# Mutations in a minibinder against a DUF2442 protein

The target was a DUF2442 domain-containing protein from Hyphomicrobiales.

Target sequence: MVLEIEDTKPVSAQCDDTHLHVELADGREVSTPLWWYPRLVAASPQARNVIELMPMGLHWPEIDEDISIASMIRGQKAPGSTPT

Starting binder sequence: SSLEERAYEVYRRLESEFGEEDPSEVYKPARFMFIYVAKLSKAPREDQEELLREILEDLRRKGFEESEPGRIILEFFRELLEEVKRAQ

Folding the sequences together gives this model.
């Protein structure tokens, strides 16, 4: 998939108990299950909701996790993920 | 903006070539690239060569030579350093 840079700029992100939710500048909303990301699952609810919005991706400073918008759109799970 | 556009193209290459391994393995080094590109874009022209030398040292210390995505990002900054040197 070829992604337009401005179209994949995150403008908000948050986790609930089951999903990571991201809103993009072009109005798209992308949600992926937390079980795709073992580091997010292992983190406290507070830590996984401290999220820095970066160009084309997200960074969790308290967890040292990084997730690209491209990976969310493509359905790419982190290594070691286990369905729940 | 032109520098940012070049960085985004490097990122698109990294995602295309390596994005299926670990979803964060490509983006983690790319995040540092975007941070440093933003710093370079704001730096006065006379400071850019020194800043690029510092960037390259920091990225090497962070282990960027140990992966293909990291080596590609190192080469991007090496090319920028040579461009800045030629412009002087």
């Amino acid at each position: 998939m070829v992604l337009e840079i401005e179209d994949t700029k995150p403008v908000s992100a948050q986790c609930d108990d089951t999903h990571l939710h991201v809103e993009l500048a072009d109005g798209r909303e992308v949600s992926t299950p937390l079980w795709w990301y073992p580091r997010l699952v292992a983190a406290s609810p507070q830590a996984r909701n401290v999220i820095e919005l970066m160009p084309m991706g997200l960074h969790w400073p308290e967890i040292d996790e990084d997730i690209s918008i491209a990976s969310m759109i493509r359905g790419q799970k982190a290594p070691g993920s286990t369905p729940t | 903006s032109s520098l940012e556009e070049r960085a985004y193209e490097v990122y698109r290459r990294l995602e295309s070539e390596f994005g299926e391994e670990d979803p964060s393995e490509v983006y983690k080094p790319a995040r540092f690239m975007f941070i440093y590109v933003a710093k370079l874009s704001k730096a006065p022209r006379e400071d850019q060569e020194e800043l690029l030398r510092e960037i390259l040292e920091d990225l090497r210390r962070k282990g960027f030579e140990e992966s293909e995505p990291g080596r590609i990002i190192l080469e991007f900054f090496r090319e920028l350093l040579e461009e800045v040197k030629r412009a002087q």

All structures and binding outcomes here were predicted by computer rather than measured.

1. The first round, E15→A, removed a glutamate in the binder's first helix that formed a salt bridge with target R74. Predicted affinity stood below that of the starting binder, which remained the working design. Alanine made no lasting target contact. Binder Y11 gained a hydrogen bond to target S68, while binder R31 lost its bond to target H59. The missing charge pair was the likely cost.

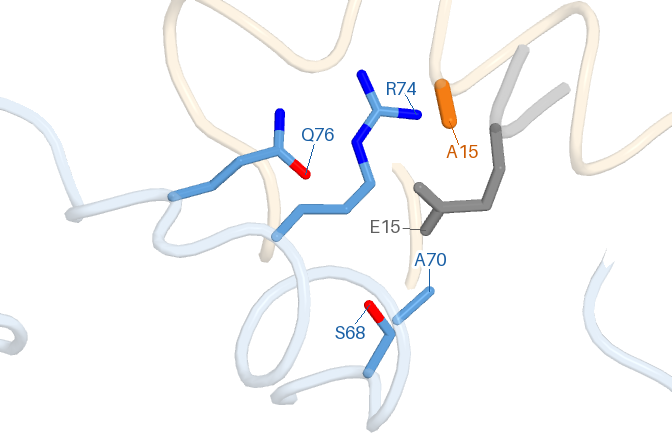
E15→A near target S68, R74 and Q76, with the old side chain gray, the new one orange and target residues blue. Only one of the repeated predictions is pictured each time, with dashes for its possible hydrogen bonds; the text counts only contacts that most of the models share.

2. E15→V replaced the same partner of target R74 with valine. In prediction, it greatly underperformed the working design, and the binder could not be placed reliably. Valine cannot pair with arginine and suits helices poorly, and both properties may have mattered.

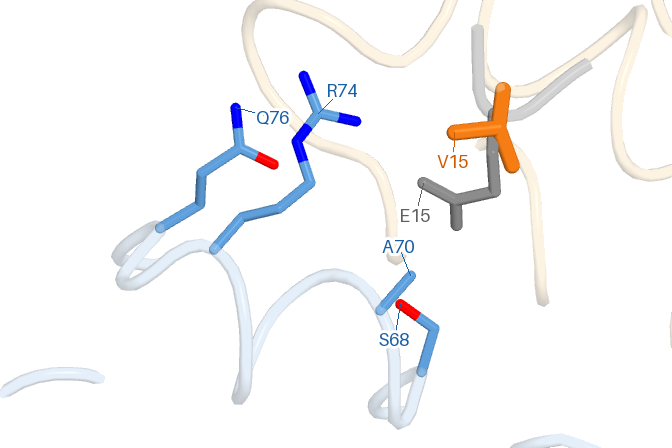
E15→V beside target S68, A70, R74 and Q76.

3. Y27→W and K28→R altered the second helix. The tyrosine had hydrogen-bonded to the target's P55 backbone and rested on M56, G57 and S68; the lysine had bonded to the target's D64 backbone and paired with D66. Computed binding was weaker. Tryptophan covered more surface and bonded to the target's L58 backbone, and arginine paired with both aspartates. However, binder F34 and I35 lost touch with target P55 and M54, suggesting that the larger residues disturbed nearby packing.

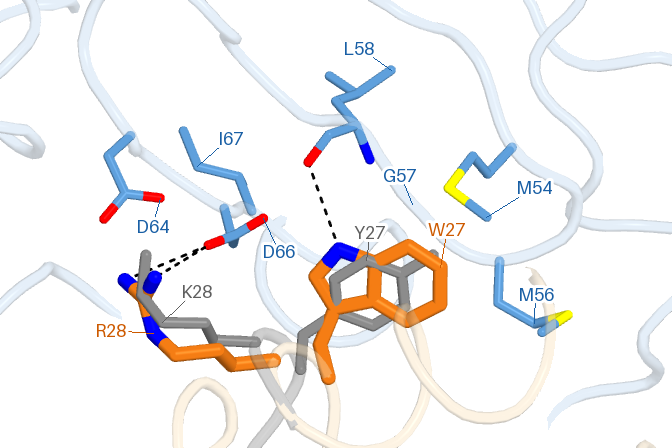
Y27→W and K28→R with target M56, L58, D64 and D66.

4. Y27→W again replaced the tyrosine lying on target M56, now with R78→E, at a fourth-helix position without lasting target contact. Had this pair been made, binding would probably have been severely compromised. No dependable model of the complex emerged, so contacts could not explain the loss.

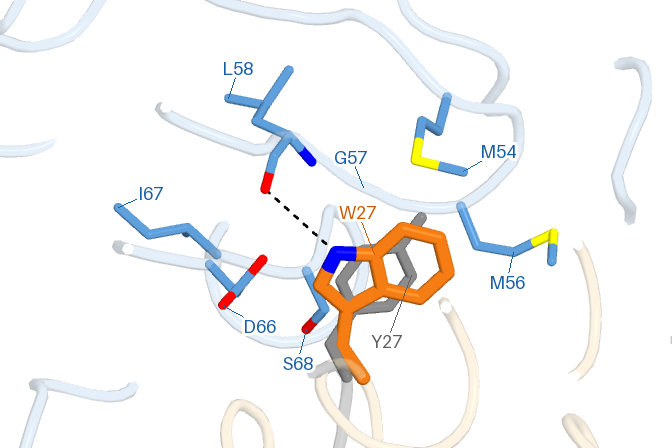
Y27→W with target M54, M56, G57 and S68.

5. R31→Q removed a second-helix arginine that lay against target M54 and H59, hydrogen-bonded to that histidine and formed a salt bridge with target D66. Predicted affinity fell far below that of the working design. The binder's placement became uncertain; glutamine, shorter and neutral, presumably could not supply the same combination of reach and charge.

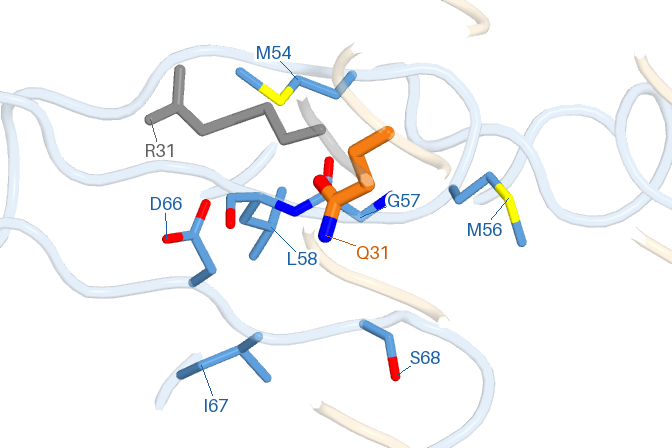
R31→Q near target M54, L58 and D66.

6. D22→K reversed the charge of a binder loop residue touching target P79, while R31→Y replaced the arginine paired with target D66. The pair was predicted to underperform the working design, and no bound arrangement could be trusted. Losing the arginine's charge was a plausible cause, although neither mutation was tested alone.

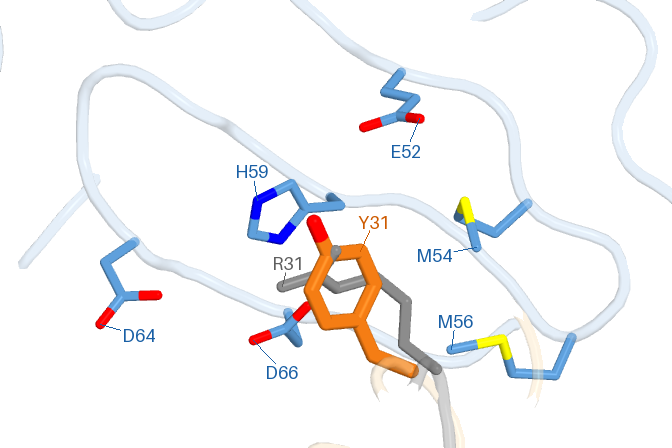
R31→Y near target M54, H59 and D66.

7. Y8→W enlarged a first-helix ring that rested on target I5 and M56. Computed binding was essentially unaltered, and the mutation was not kept. Tryptophan preserved both contacts and reached target P55, suggesting that this nonpolar patch accepted a larger ring without rewarding it.

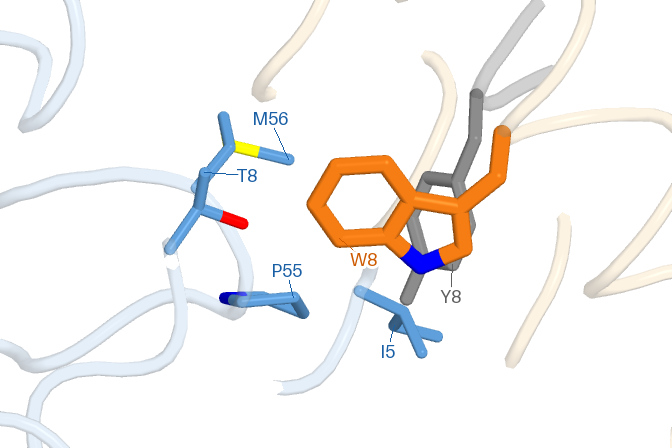
Y8→W with target I5, P55 and M56.

8. E15→M exchanged the glutamate paired with target R74 for a flexible, uncharged side chain. Binding would be expected to suffer greatly from this change. The complex could not be modelled with confidence. Since methionine is long and suits helices, the result pointed to charge as the missing property.

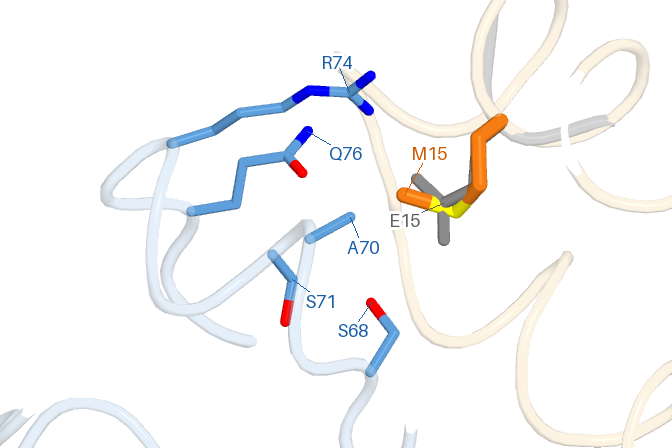
E15→M, overlaid on the earlier design's pose, near target S71, R74 and Q76.

9. E4→L replaced a first-helix residue without lasting target contact, and S24→A a second-helix residue that only grazed target D66. Together they outperformed the working design in prediction and were carried forward. Neither new side chain held a target contact, but binder G19 gained a backbone hydrogen bond to target R74, and binder E20 settled against that arginine. Leucine and alanine both favor helices, so a steadier scaffold may have helped; their separate contributions were unknown.

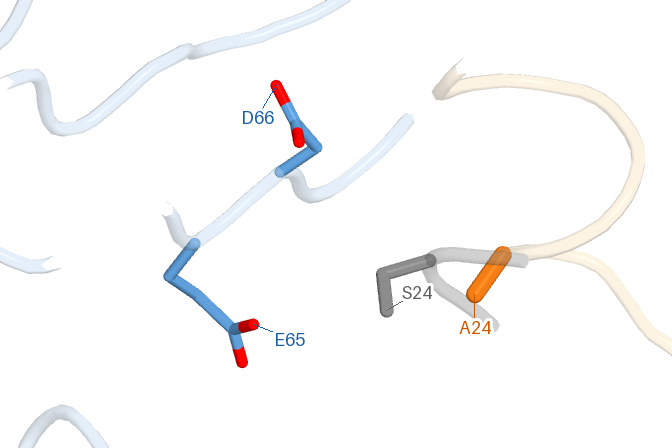
S24→A near target E65 and D66.

10. Y27→W and K28→R were applied to the new working design, where the tyrosine bonded to the backbone of target P55 and G57 and the lysine paired with target D64 and D66. Modelled affinity stood far below that of this design. With no reliable placement of the binder, the structural cause remained unclear.

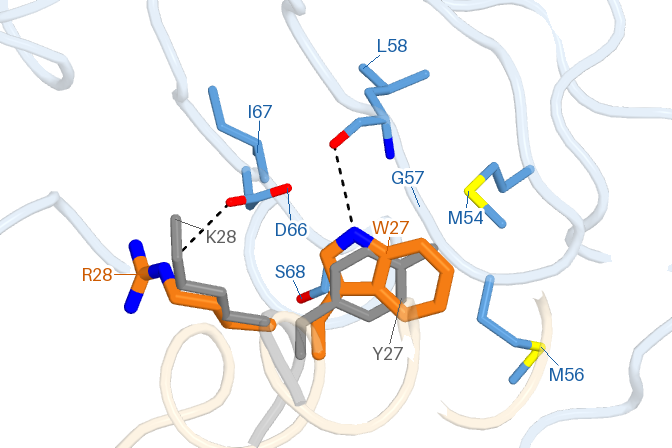
Y27→W and K28→R near target M56, G57 and D66.

11. Y27→W was made alone, removing the hydroxyl suited to bonding with the backbone of target P55 and G57. Computed binding was much weaker. Tryptophan packed more broadly and bonded to the target's L58 backbone, but binder K28 lost its salt bridge to target D64, and binder E20 left target R74. In this setting, the bulkier ring apparently fitted at the expense of other contacts.

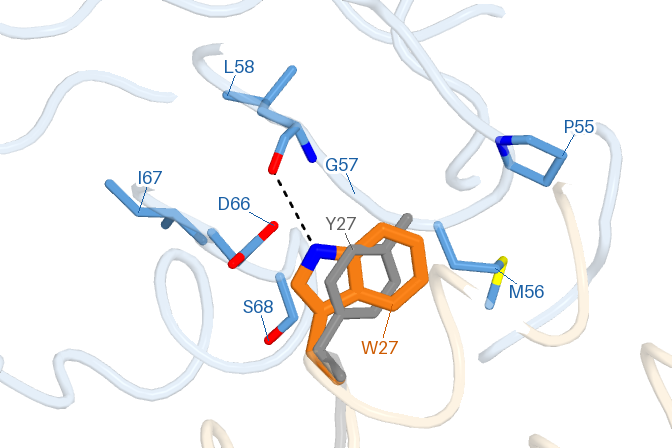
Y27→W among target P55, G57, L58 and S68.

12. E15→D shortened the side chain paired with target R74 by one carbon. Had it been made, binding would probably have improved, and it entered the working design. Aspartate kept the salt bridge, consistent with the need for charge suggested by alanine, valine and methionine. The contacts did not explain its advantage over glutamate, though a shorter chain may lose less freedom on pairing.

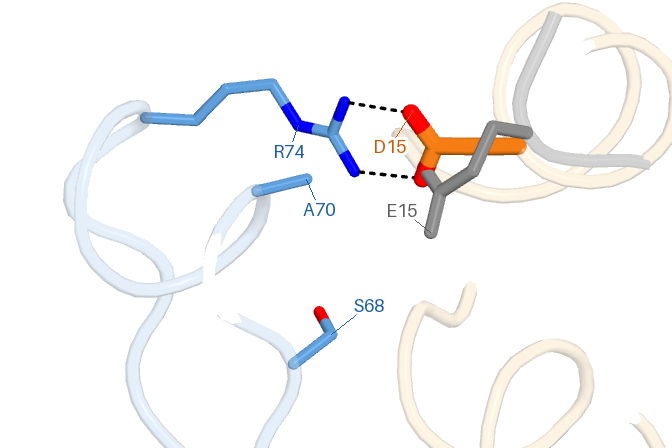
E15→D beside target S68, A70 and R74.

13. Y8→I and Y27→W replaced two binder tyrosines. The first by now bonded to the backbone of target L3, E4 and I5 and lay against those residues and M56; the second still bonded to target P55 and G57. Predicted affinity stood about level with that of the working design, which was retained. Isoleucine touched only target M56, while tryptophan again spread widely and bonded to target L58. Either the smaller residue at binder position 8 or the newly adopted D15 may have helped accommodate it.

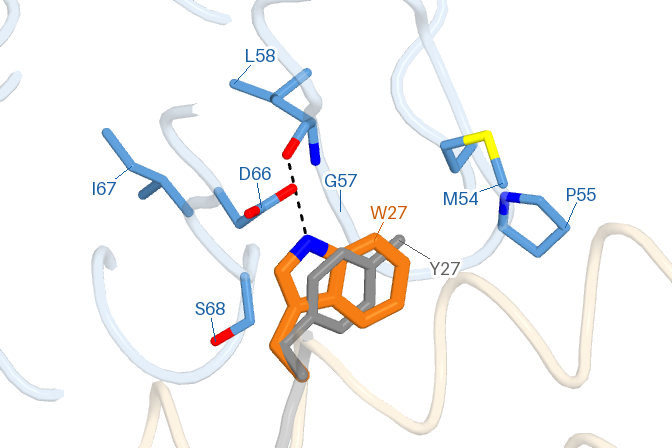
Y27→W with target M54, P55, L58 and I67.

14. E5→Q neutralized a first-helix glutamate that had no persistent target partner. It roughly matched the working design in prediction and was not adopted. Glutamine merely brushed target I5, so the position was probably peripheral.

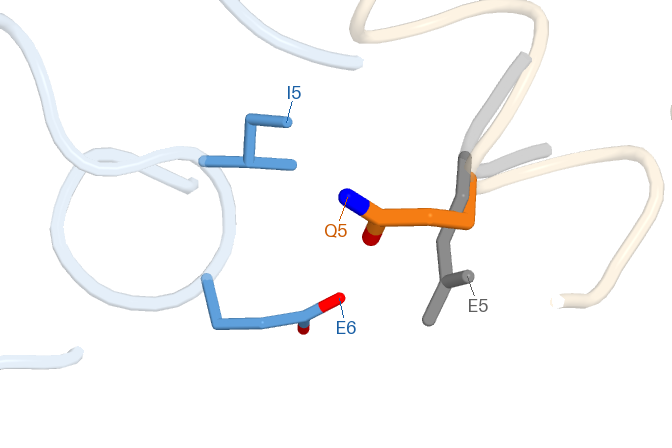
E5→Q near target I5 and E6.

15. E5→Q, at that same position, was combined with Y11→F, which took the hydroxyl from a first-helix ring resting on target M56. The calculation gave much weaker binding. Phenylalanine kept that contact and glutamine reached target V2, but binder G19 lost its bond to target R74, and binder P23 left target S71 and Q76. Because E5→Q alone had changed little, the missing hydroxyl was the likelier cause, perhaps through a shift in how the binder sat.

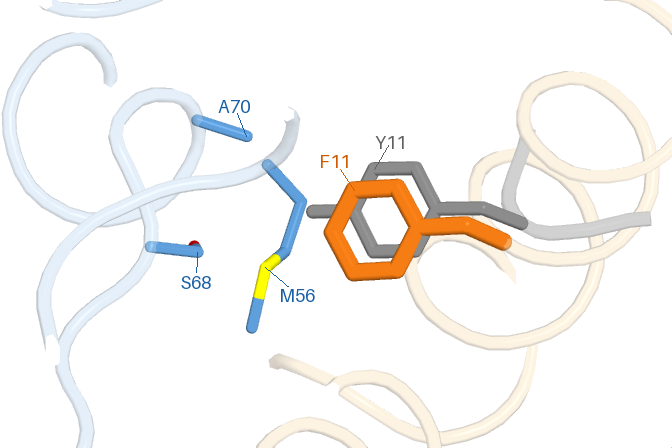
Y11→F with target M56, S68 and A70.

16. Y11→M replaced the same ring on target M56 with a flexible chain. If made, it would probably have compromised binding. Methionine still touched target M56, so the contacts offered no explanation. Both replacements lacked tyrosine's polar tip, hinting that nonpolar contact alone was insufficient here.

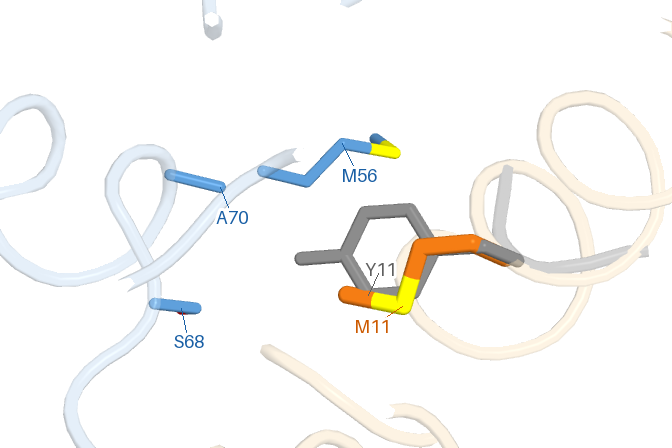
Y11→M with target M56, S68 and A70.

17. Y8→H changed the ring bonded to target L3, E4 and I5, and R31→K the arginine spanning target M54, H59 and D66. Expected affinity lay far below that of the working design. Of the backbone bonds, histidine kept only that to target L3. Lysine preserved the hydrogen bond and salt bridge but no longer packed against target M54 or H59. Either loss could have contributed.

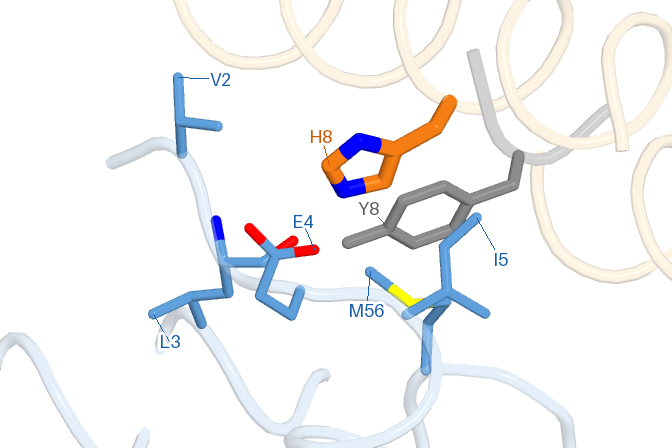
Y8→H near target L3, E4, I5 and M56.

18. G19→D added a side chain near the end of the first helix, where the backbone bonded to target R74 and Q76, and F34→L replaced a second-helix ring on target P55. The pair was predicted to underperform the working design by a wide margin. Leucine kept its contact, while aspartate lay against target R74 without the backbone bond to it. Binder E20 also lost its bond to target Q76, and binder K28 its salt bridge to target D66. Glycine's flexibility or phenylalanine's broad face may have been needed.

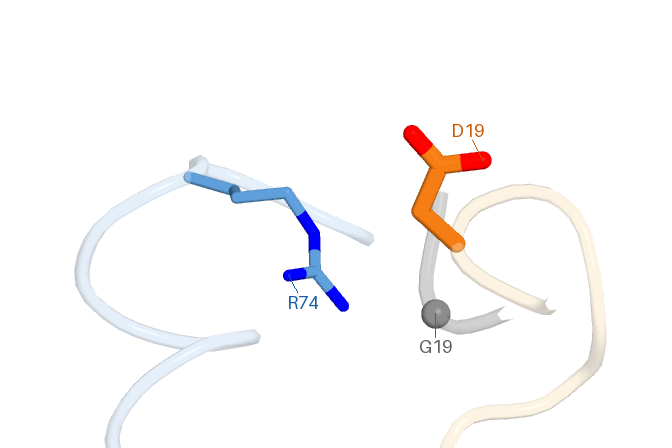
G19→D beside target R74.

The best design came from round 12 and carried E4→L, E15→D and S24→A. Its predicted binding was far better than that of the starting binder, and its interface was modelled with confidence.

Final binder sequence: SSLLERAYEVYRRLDSEFGEEDPAEVYKPARFMFIYVAKLSKAPREDQEELLREILEDLRRKGFEESEPGRIILEFFRELLEEVKRAQ

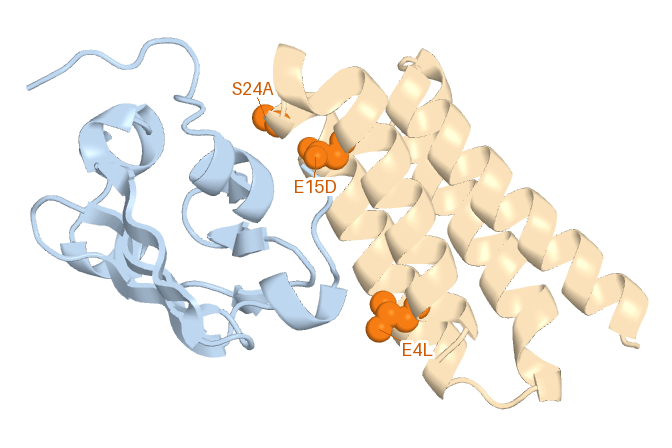
The final complex, with the target pale blue, the binder pale orange and side chains differing from the start as orange spheres.

On the binder's first helix, the predictions favored an acid at position 15 facing target R74, with aspartate ahead of glutamate. Tyrosine was preferred at position 11, against target M56. Position 8, beside target I5, was more tolerant and accepted tyrosine or tryptophan. The best design also retained G19, whose backbone bonded to target R74 and Q76, and benefited from leucine at 4 and alanine at 24 as a pair, the leucine ultimately touching target I5.

On the second helix, the predictions favored tyrosine at 27 against the backbone of target P55 and G57, lysine at 28 near target D64 and D66, and arginine at 31 for both charge and packing. Binder F34 and I35 covered the nonpolar target residues P55 and M54. The predictions argued against uncharged residues at 15, replacements for Y11 or R31, and tryptophan at 27, which touched more of the target but was never part of an improvement.